# Designing a minibinder for a Bacillaceae GP-PDE domain-containing protein

The target is a GP-PDE domain-containing protein from Bacillaceae.

Target sequence: MKIFAHRGCSGQYPENTMLAFRKAIEAGASGIELDVQMSKDGELVVIHDERIDRTTDRVGYVKDMTYKELRNADAGSWFHPSFHNERIPHLEEVLDLLLEDQSGTVLNIELKNDVFDYPGLEEKAMRMAEEKNLAGRIVFSSFNKASVKRMKQLNKVFEIAWLFEGNMPDAALIAEQLGCSSIHCPAEFSLSEAGLEYMNNGGTLRVYTINDLALYQSLIHTKVSAVMTDFPDLLLRTIEE

Starting binder sequence: MRERRIYVIEDDDMIWLNLVTRRGQIRPVLLDADGVRRLRAARSKAARRRLMLREALRHARRAGLTPEEIEEVRRELR

The predicted pose of the binder on its target:
Amino acid sequence: MKIFAHRGCSGQYPENTMLAFRKAIEAGASGIELDVQMSKDGELVVIHDERIDRTTDRVGYVKDMTYKELRNADAGSWFHPSFHNERIPHLEEVLDLLLEDQSGTVLNIELKNDVFDYPGLEEKAMRMAEEKNLAGRIVFSSFNKASVKRMKQLNKVFEIAWLFEGNMPDAALIAEQLGCSSIHCPAEFSLSEAGLEYMNNGGTLRVYTINDLALYQSLIHTKVSAVMTDFPDLLLRTIEE
Amino acid sequence: MRERRIYVIEDDDMIWLNLVTRRGQIRPVLLDADGVRRLRAARSKAARRRLMLREALRHARRAGLTPEEIEEVRRELR
Repeated sequence: MKIFAHRGCSGQYPENTMLAFRKAIEAGASGIELDVQMSKDGELVVIHDERIDRTTDRVGYVKDMTYKELRNADAGSWFHPSFHNERIPHLEEVLDLLLEDQSGTVLNIELKNDVFDYPGLEEKAMRMAEEKNLAGRIVFSSFNKASVKRMKQLNKVFEIAWLFEGNMPDAALIAEQLGCSSIHCPAEFSLSEAGLEYMNNGGTLRVYTINDLALYQSLIHTKVSAVMTDFPDLLLRTIEE
Repeated sequence: MRERRIYVIEDDDMIWLNLVTRRGQIRPVLLDADGVRRLRAARSKAARRRLMLREALRHARRAGLTPEEIEEVRRELR
């Protein structure tokens, strides 16, 4: 069972910050998951919500703000005053962190294009990762099925995952139709008859978000490939026990 | 009755007490400077555990403890 740090070590550090990502690598997480959107001026920024209000000291939509405006926001104090120096990262900063990392940490890049369409997001993110020779360490994911399909058609070097919520009894058929490499799903699906069958047939499942140790224990002996957690260091300690 | 598991994570001057609820949920309690000093001054495992439970109550709202979970912690301290 592999452990992916959901938005970094987000249980202890502010989500989707360089600090949270560095701490995930230090903790020995097999992967990092993060969320990418596009600024008004076309820059790729790491943040989950379409608005910056919840995780910064500013208000507004990511799509309506320039990268410079977004970079001026304090992205850490909402979590704790000690983190007041944290900023909304650019995706390139995280890719550079991966280049420094010798442990081979995988990066799962979720494209947040299911509420707003960001034309060119897939191509720009993929090009950036290719230019840094990171294709073997990147998983792209989206809830947006059209985006998953576009990503599969744009190139063949990246793993592409389809995200969904809730019960999805037809997930295997939909994944086949999309041509995606893997599914990212809630625990409910992974423990269902459909989820178990998908994995028994060689399908790759990663499960989000697992912050419950009892639920984690129920998954540890399944064919689930990875869990995504806010507490990668804690889950890794329970594996050692 | 089994004692509630608490996973302590230290990073420089920051200490998290990761309280595991009966349902297996993780409640991260970040200590303030006074809490760090109190915990590091504890002279026994029993004193240290009682301090950790008190810190969990002190920061219960921020850590996301439900009223039921708060009462469970109080009961263990009695």

All structures and binding outcomes here come from computation rather than measurement.

## Round 1

Is the G24V variant predicted to be a stronger or weaker binder than the starting design?

Much weaker, and the replacement is dropped. Binder G24, in strand 3, makes a backbone-to-backbone hydrogen bond with target L213. With valine, the binder cannot be placed reliably on the target. The close approach of the two backbones probably leaves no room for a side chain, or needs a conformation that favours glycine.

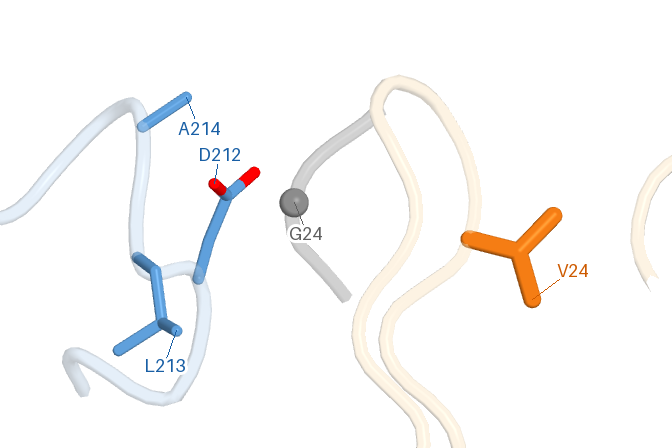
G24V laid onto the earlier pose near target D212, L213 and A214, with the old side chain gray, the new one orange and target residues blue. Throughout, dashed lines are the polar contacts of just the one model drawn; the discussion ignores those that don't recur across predictions.

## Round 2

Does L30W favour or disfavour predicted binding to the target?

It disfavours predicted binding, so L30 stays. In binder strand 3, both leucine and tryptophan rest against target H80. New contacts appear elsewhere, including binder M14 with target H80 and binder W16 with target F83. These gains do not explain the setback, though the bulky ring may fit less comfortably.

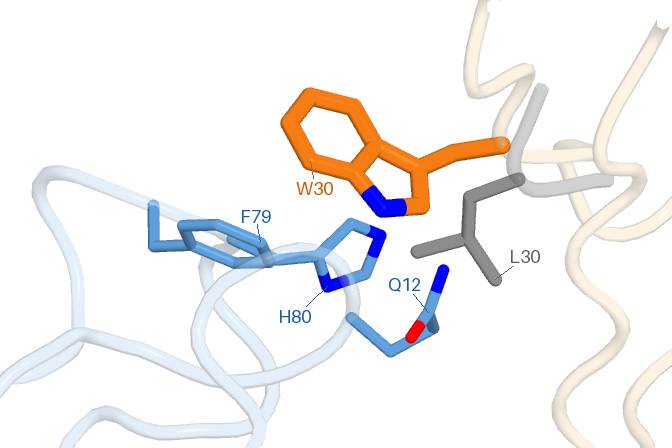
L30W with target Q12, F79 and H80.

## Round 3

Is the variant with I26L and P28S an improvement in predicted binding?

No, it is on par, and neither replacement is kept. In strand 3, binder I26 lies against target N211, L213, F231 and L234. Leucine trades L213 for target L235 and adds a backbone hydrogen bond with N211. Serine at binder position 28 touches target F231, as proline does. Target R237 loses its hydrogen bond to the backbone of binder V8 but meets binder I9.

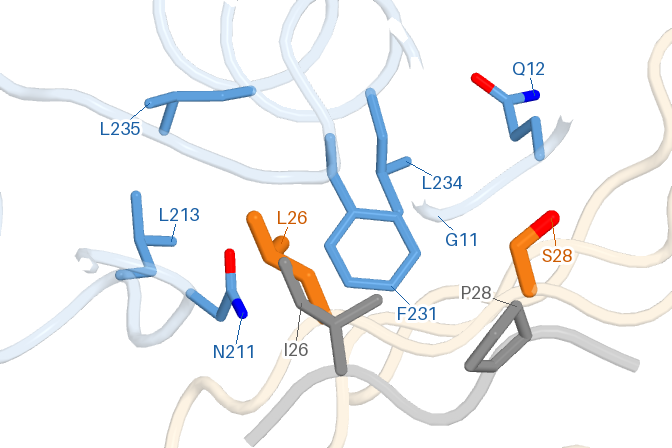
I26L and P28S with target G11, Q12, N211, L213, F231, L234 and L235.

## Round 4

True or false: I26L alone strengthens predicted binding.

False; predicted binding gets weaker, and I26 stays. Leucine keeps target L213, F231 and L234 but loses N211, and the bond between binder V8 and target R237 disappears. Because the two side chains are equal in size, shape seems to matter. Comparison with round 3 suggests that P28S compensates when leucine is present.

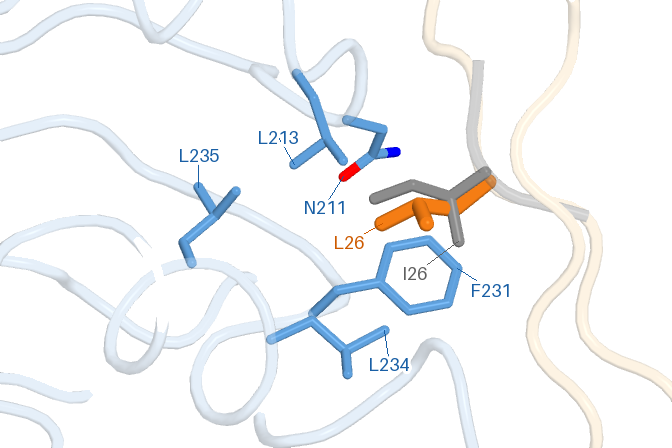
I26L with target N211, L213, F231, L234 and L235.

## Round 5

In the computational model, do E3Y and N18L together tighten or loosen the complex?

They tighten it, and both are carried forward. Binder E3, in a loop, has no lasting target contact, whereas tyrosine settles against target L213. In strand 2, N18L gives up a hydrogen bond to target Q12 but stays against target L234. Covering these target leucines with nonpolar surface plausibly helps, although neither replacement can be credited alone.

Elsewhere, binder R4 gains a salt bridge with target E241, while binder V8 and R62 lose their hydrogen bonds to the target.

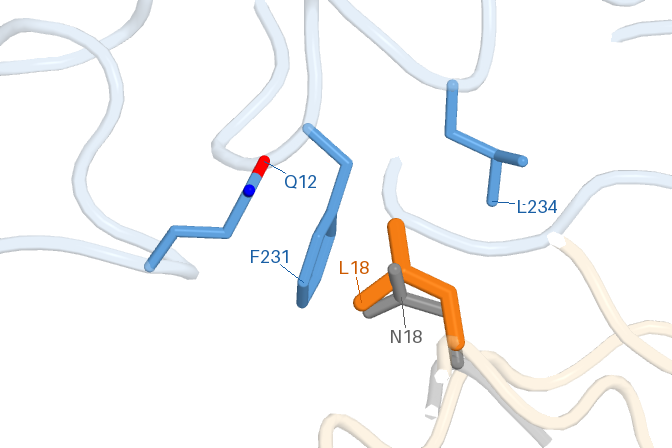
N18L with target Q12, F231 and L234.

## Round 6

Is the variant with Y3K and P28A expected to bind more strongly or more weakly than the best design so far?

More weakly, so both are discarded. Lysine in the binder loop loses the tyrosine's contact with target L213. In strand 3, alanine only grazes target G11 and F231, where proline sits against F231. The salt bridge from binder R4 also goes. Reduced nonpolar packing may outweigh new hydrogen bonds to target Y13 and D212, but the effects of the two replacements cannot be separated.

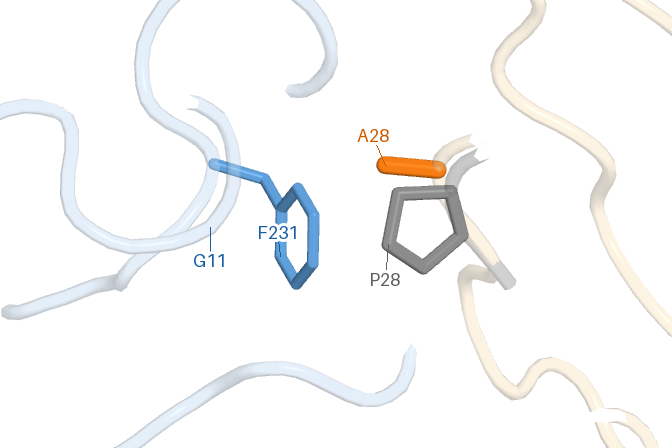
P28A with target G11 and F231.

## Round 7

Does M14H favour or disfavour binding in the model?

It does neither, and M14 stays. In binder strand 2, histidine preserves methionine's contact with target F83 and adds a hydrogen bond to target S82. A new hydrogen bond need not bring a net gain, since both partners give up bonds to water, and that may be the case here.

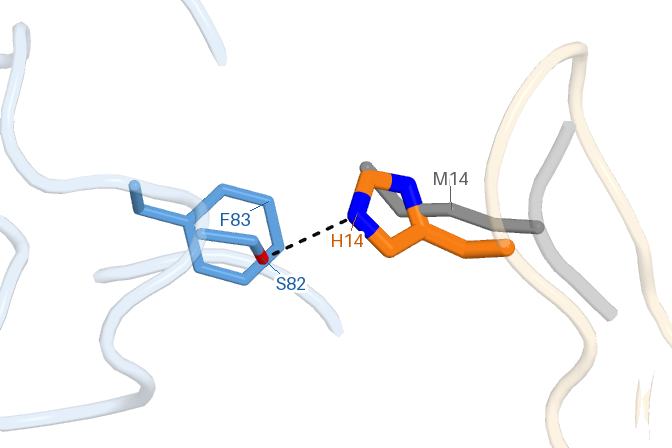
M14H with target S82 and F83.

## Round 8

Do G24K and P28R improve on the best design so far for predicted binding?

No, they are a large step backward and are dropped. Before the change, binder G24 bonds to the backbone of target L213 and binder P28 rests on target F231. Afterwards, no reliable bound arrangement emerges. The resemblance to round 1 suggests that losing glycine could be enough, although a long, charged arginine in strand 3 may also contribute.

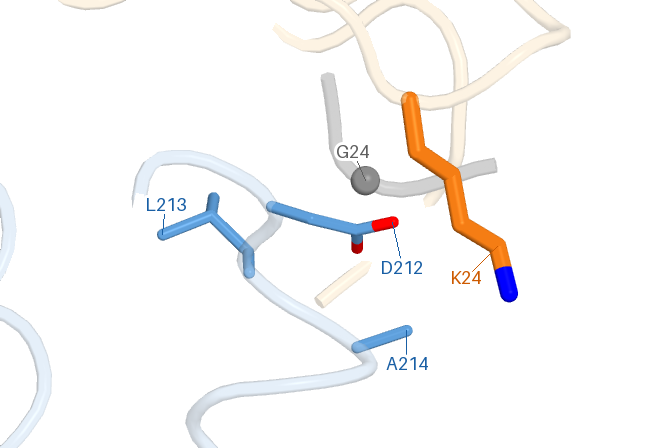
G24K with target D212, L213 and A214.

## Round 9

True or false: I26M is predicted to strengthen binding.

False; modelled binding weakens, so I26 stays. Methionine retains target N211, L213, F231 and L234 and also reaches L235, so lost contacts are not the explanation. One possibility is that its flexible chain costs more to hold still than isoleucine, whose branch next to the backbone suits a strand.

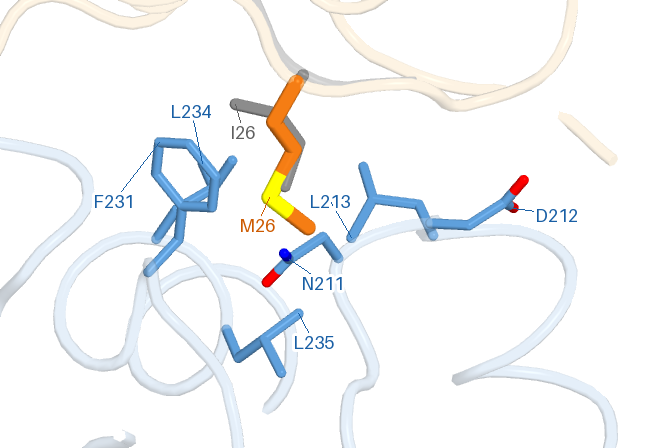
I26M with target N211, D212, L213, F231, L234 and L235.

## Round 10

Does R4K tighten or loosen the modelled complex?

It tightens the complex and joins the best design so far. Binder R4, in a loop, forms a salt bridge with target E241, whereas lysine has no steady partner. Elsewhere, binder R62 regains its hydrogen bond to the backbone of target F79, and binder M14 and L18 reach target Y13 and Q12, respectively. Binder I9 loses target R237, and binder I26 loses target N211. The benefit may therefore be indirect, through a shift in how the binder sits.

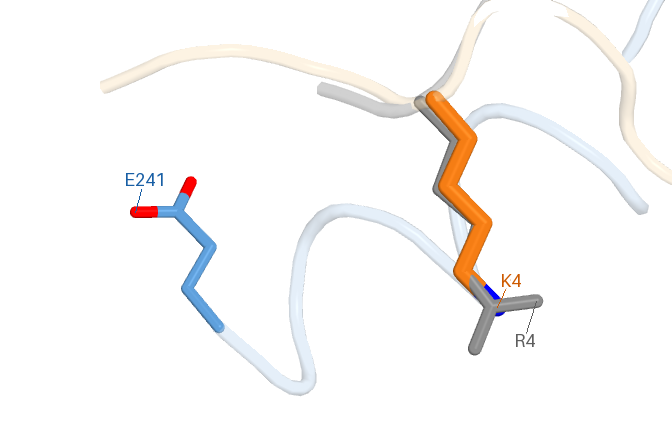
R4K with target E241.

## Round 11

Is the R62Y variant a stronger or weaker predicted binder than the best design so far?

Much weaker, so R62 stays. From binder helix 2, arginine donates a hydrogen bond to the backbone of target F79 and lies against target H80. Tyrosine touches both residues but lacks the bond. Arginine's reach, flexibility and positive charge may suit this target loop better than a rigid ring does.

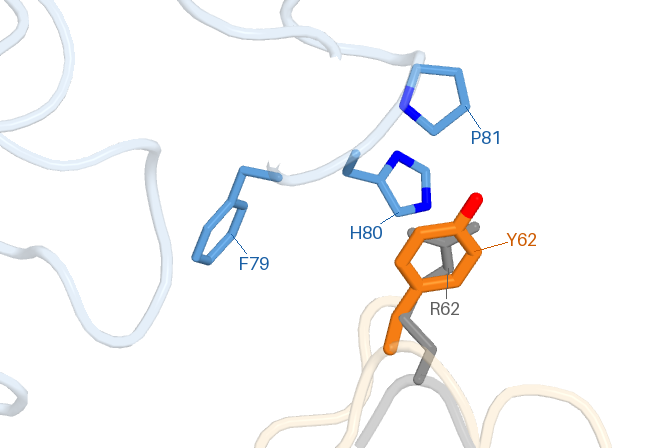
R62Y with target F79, H80 and P81.

## Round 12

Do Y7Q and R62W together favour or disfavour computed binding?

They strongly disfavour it, and neither is kept. In binder strand 1, glutamine keeps the tyrosine's contact with target L234 and adds target R237, but offers less nonpolar surface. Binder W62 touches target F79 and H80 and retains the hydrogen bond, while binder Y3 loses target L213. Preserving that bond is evidently not enough for this pair, though either replacement could be responsible.

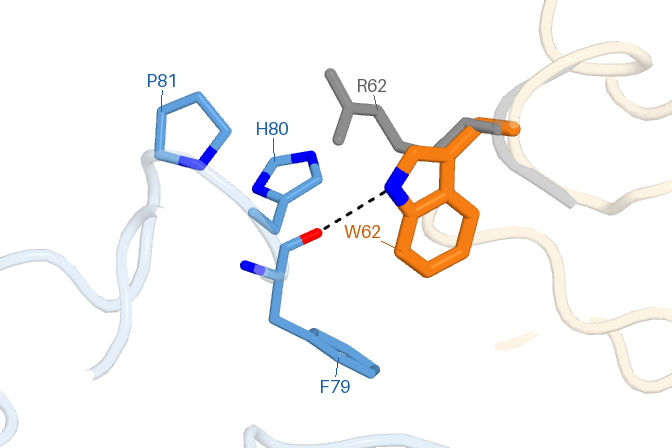
R62W with target F79, H80 and P81.

## Round 13

Is the variant with Y3F and Y7I an improvement in expected binding?

No, it is a large step backward, and both tyrosines stay. Phenylalanine at binder position 3 has no stable hold on target L213, and binder I26 loses that residue too. Binder I7 still touches target L234, but binder L18 parts from target Q12. This round and round 12 both remove binder Y7, which hints that its ring matters, but neither isolates it.

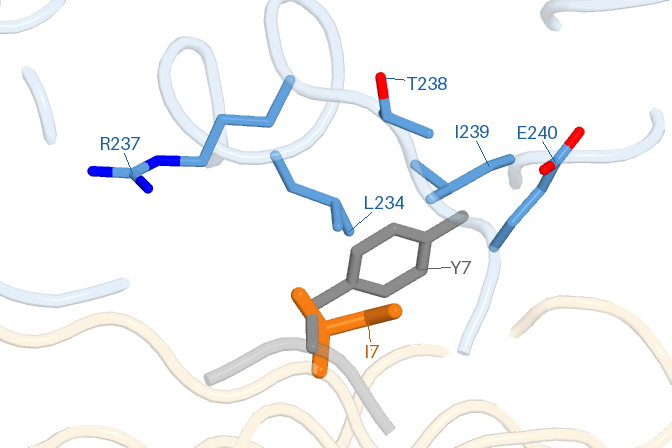
Y7I with target L234, R237, T238, I239 and E240.

## Round 14

True or false: R23K with I26V strengthens binding in the model.

False; predicted binding is essentially unchanged, and the pair is not adopted. At binder loop position 23, either positive residue only brushes target D212 and A214. The smaller valine at position 26 loses target L213 but keeps F231 and L234. Like isoleucine, it branches next to the backbone, which may explain the tolerance, although it is not tested alone.

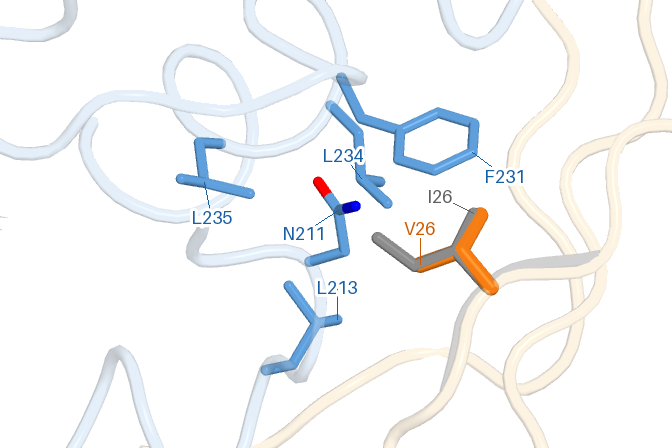
I26V with target N211, L213, F231, L234 and L235.

## Round 15

In the computational model, does I9H tighten or loosen the complex?

Neither; modelled binding is about the same, and I9 stays. In binder strand 1, histidine exchanges packing against target D233 for a hydrogen bond to it. Binder V8 regains its backbone bond to target R237, while packing is lost between binder D11 and target K23 and between binder M14 and target Y13. These changes may roughly cancel.

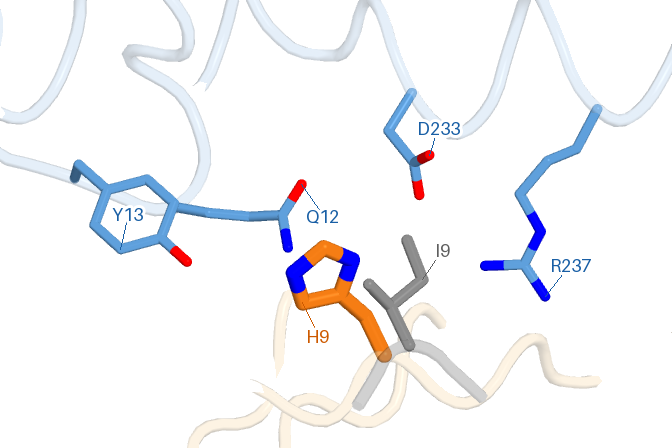
I9H with target Q12, Y13, D233 and R237.

## The resulting design

The best design overall carries E3Y, R4K and N18L. It is predicted to bind far better than the starting design, with a confidently modelled interface.

Final sequence: MRYKRIYVIEDDDMIWLLLVTRRGQIRPVLLDADGVRRLRAARSKAARRRLMLREALRHARRAGLTPEEIEEVRRELR

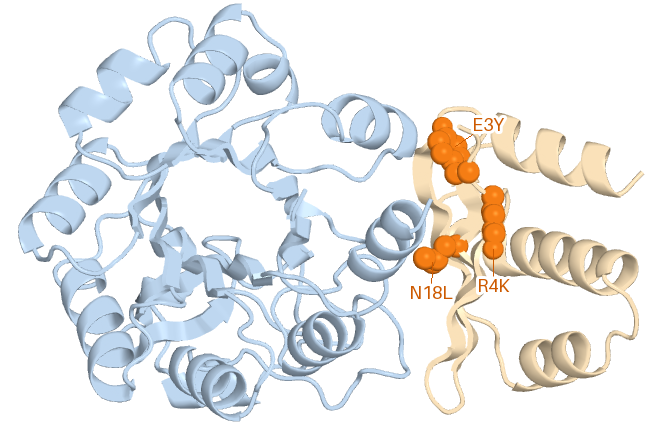
The whole final complex, with the target pale blue, the binder pale orange and the side chains changed by E3Y, R4K and N18L as orange spheres.

## What this target wants from a binder

The predictions favour nonpolar cover for target L213, F231 and L234, supplied by binder Y3, Y7, L18, V20, I26 and P28. Support for the tyrosines and L18 comes from paired replacements. Position 26 appears to prefer a side chain branched next to the backbone, and position 24 favours glycine for backbone pairing with target L213.

Around this patch, binder D11 bonds with target Y13 and K23, binder W16 rests on target Q12, and binder M14 on target F83. At the target loop bearing F79 and H80, the predictions favour binder L30 and R62. Lysine is preferred to arginine at binder position 4, and histidine is tolerated at 9 or 14 without benefit.

The predictions argue against replacing binder G24, placing aromatic rings at 62 or tryptophan at 30, and using leucine or methionine alone at 26. They also suggest caution in removing either binder tyrosine, Y3 or Y7.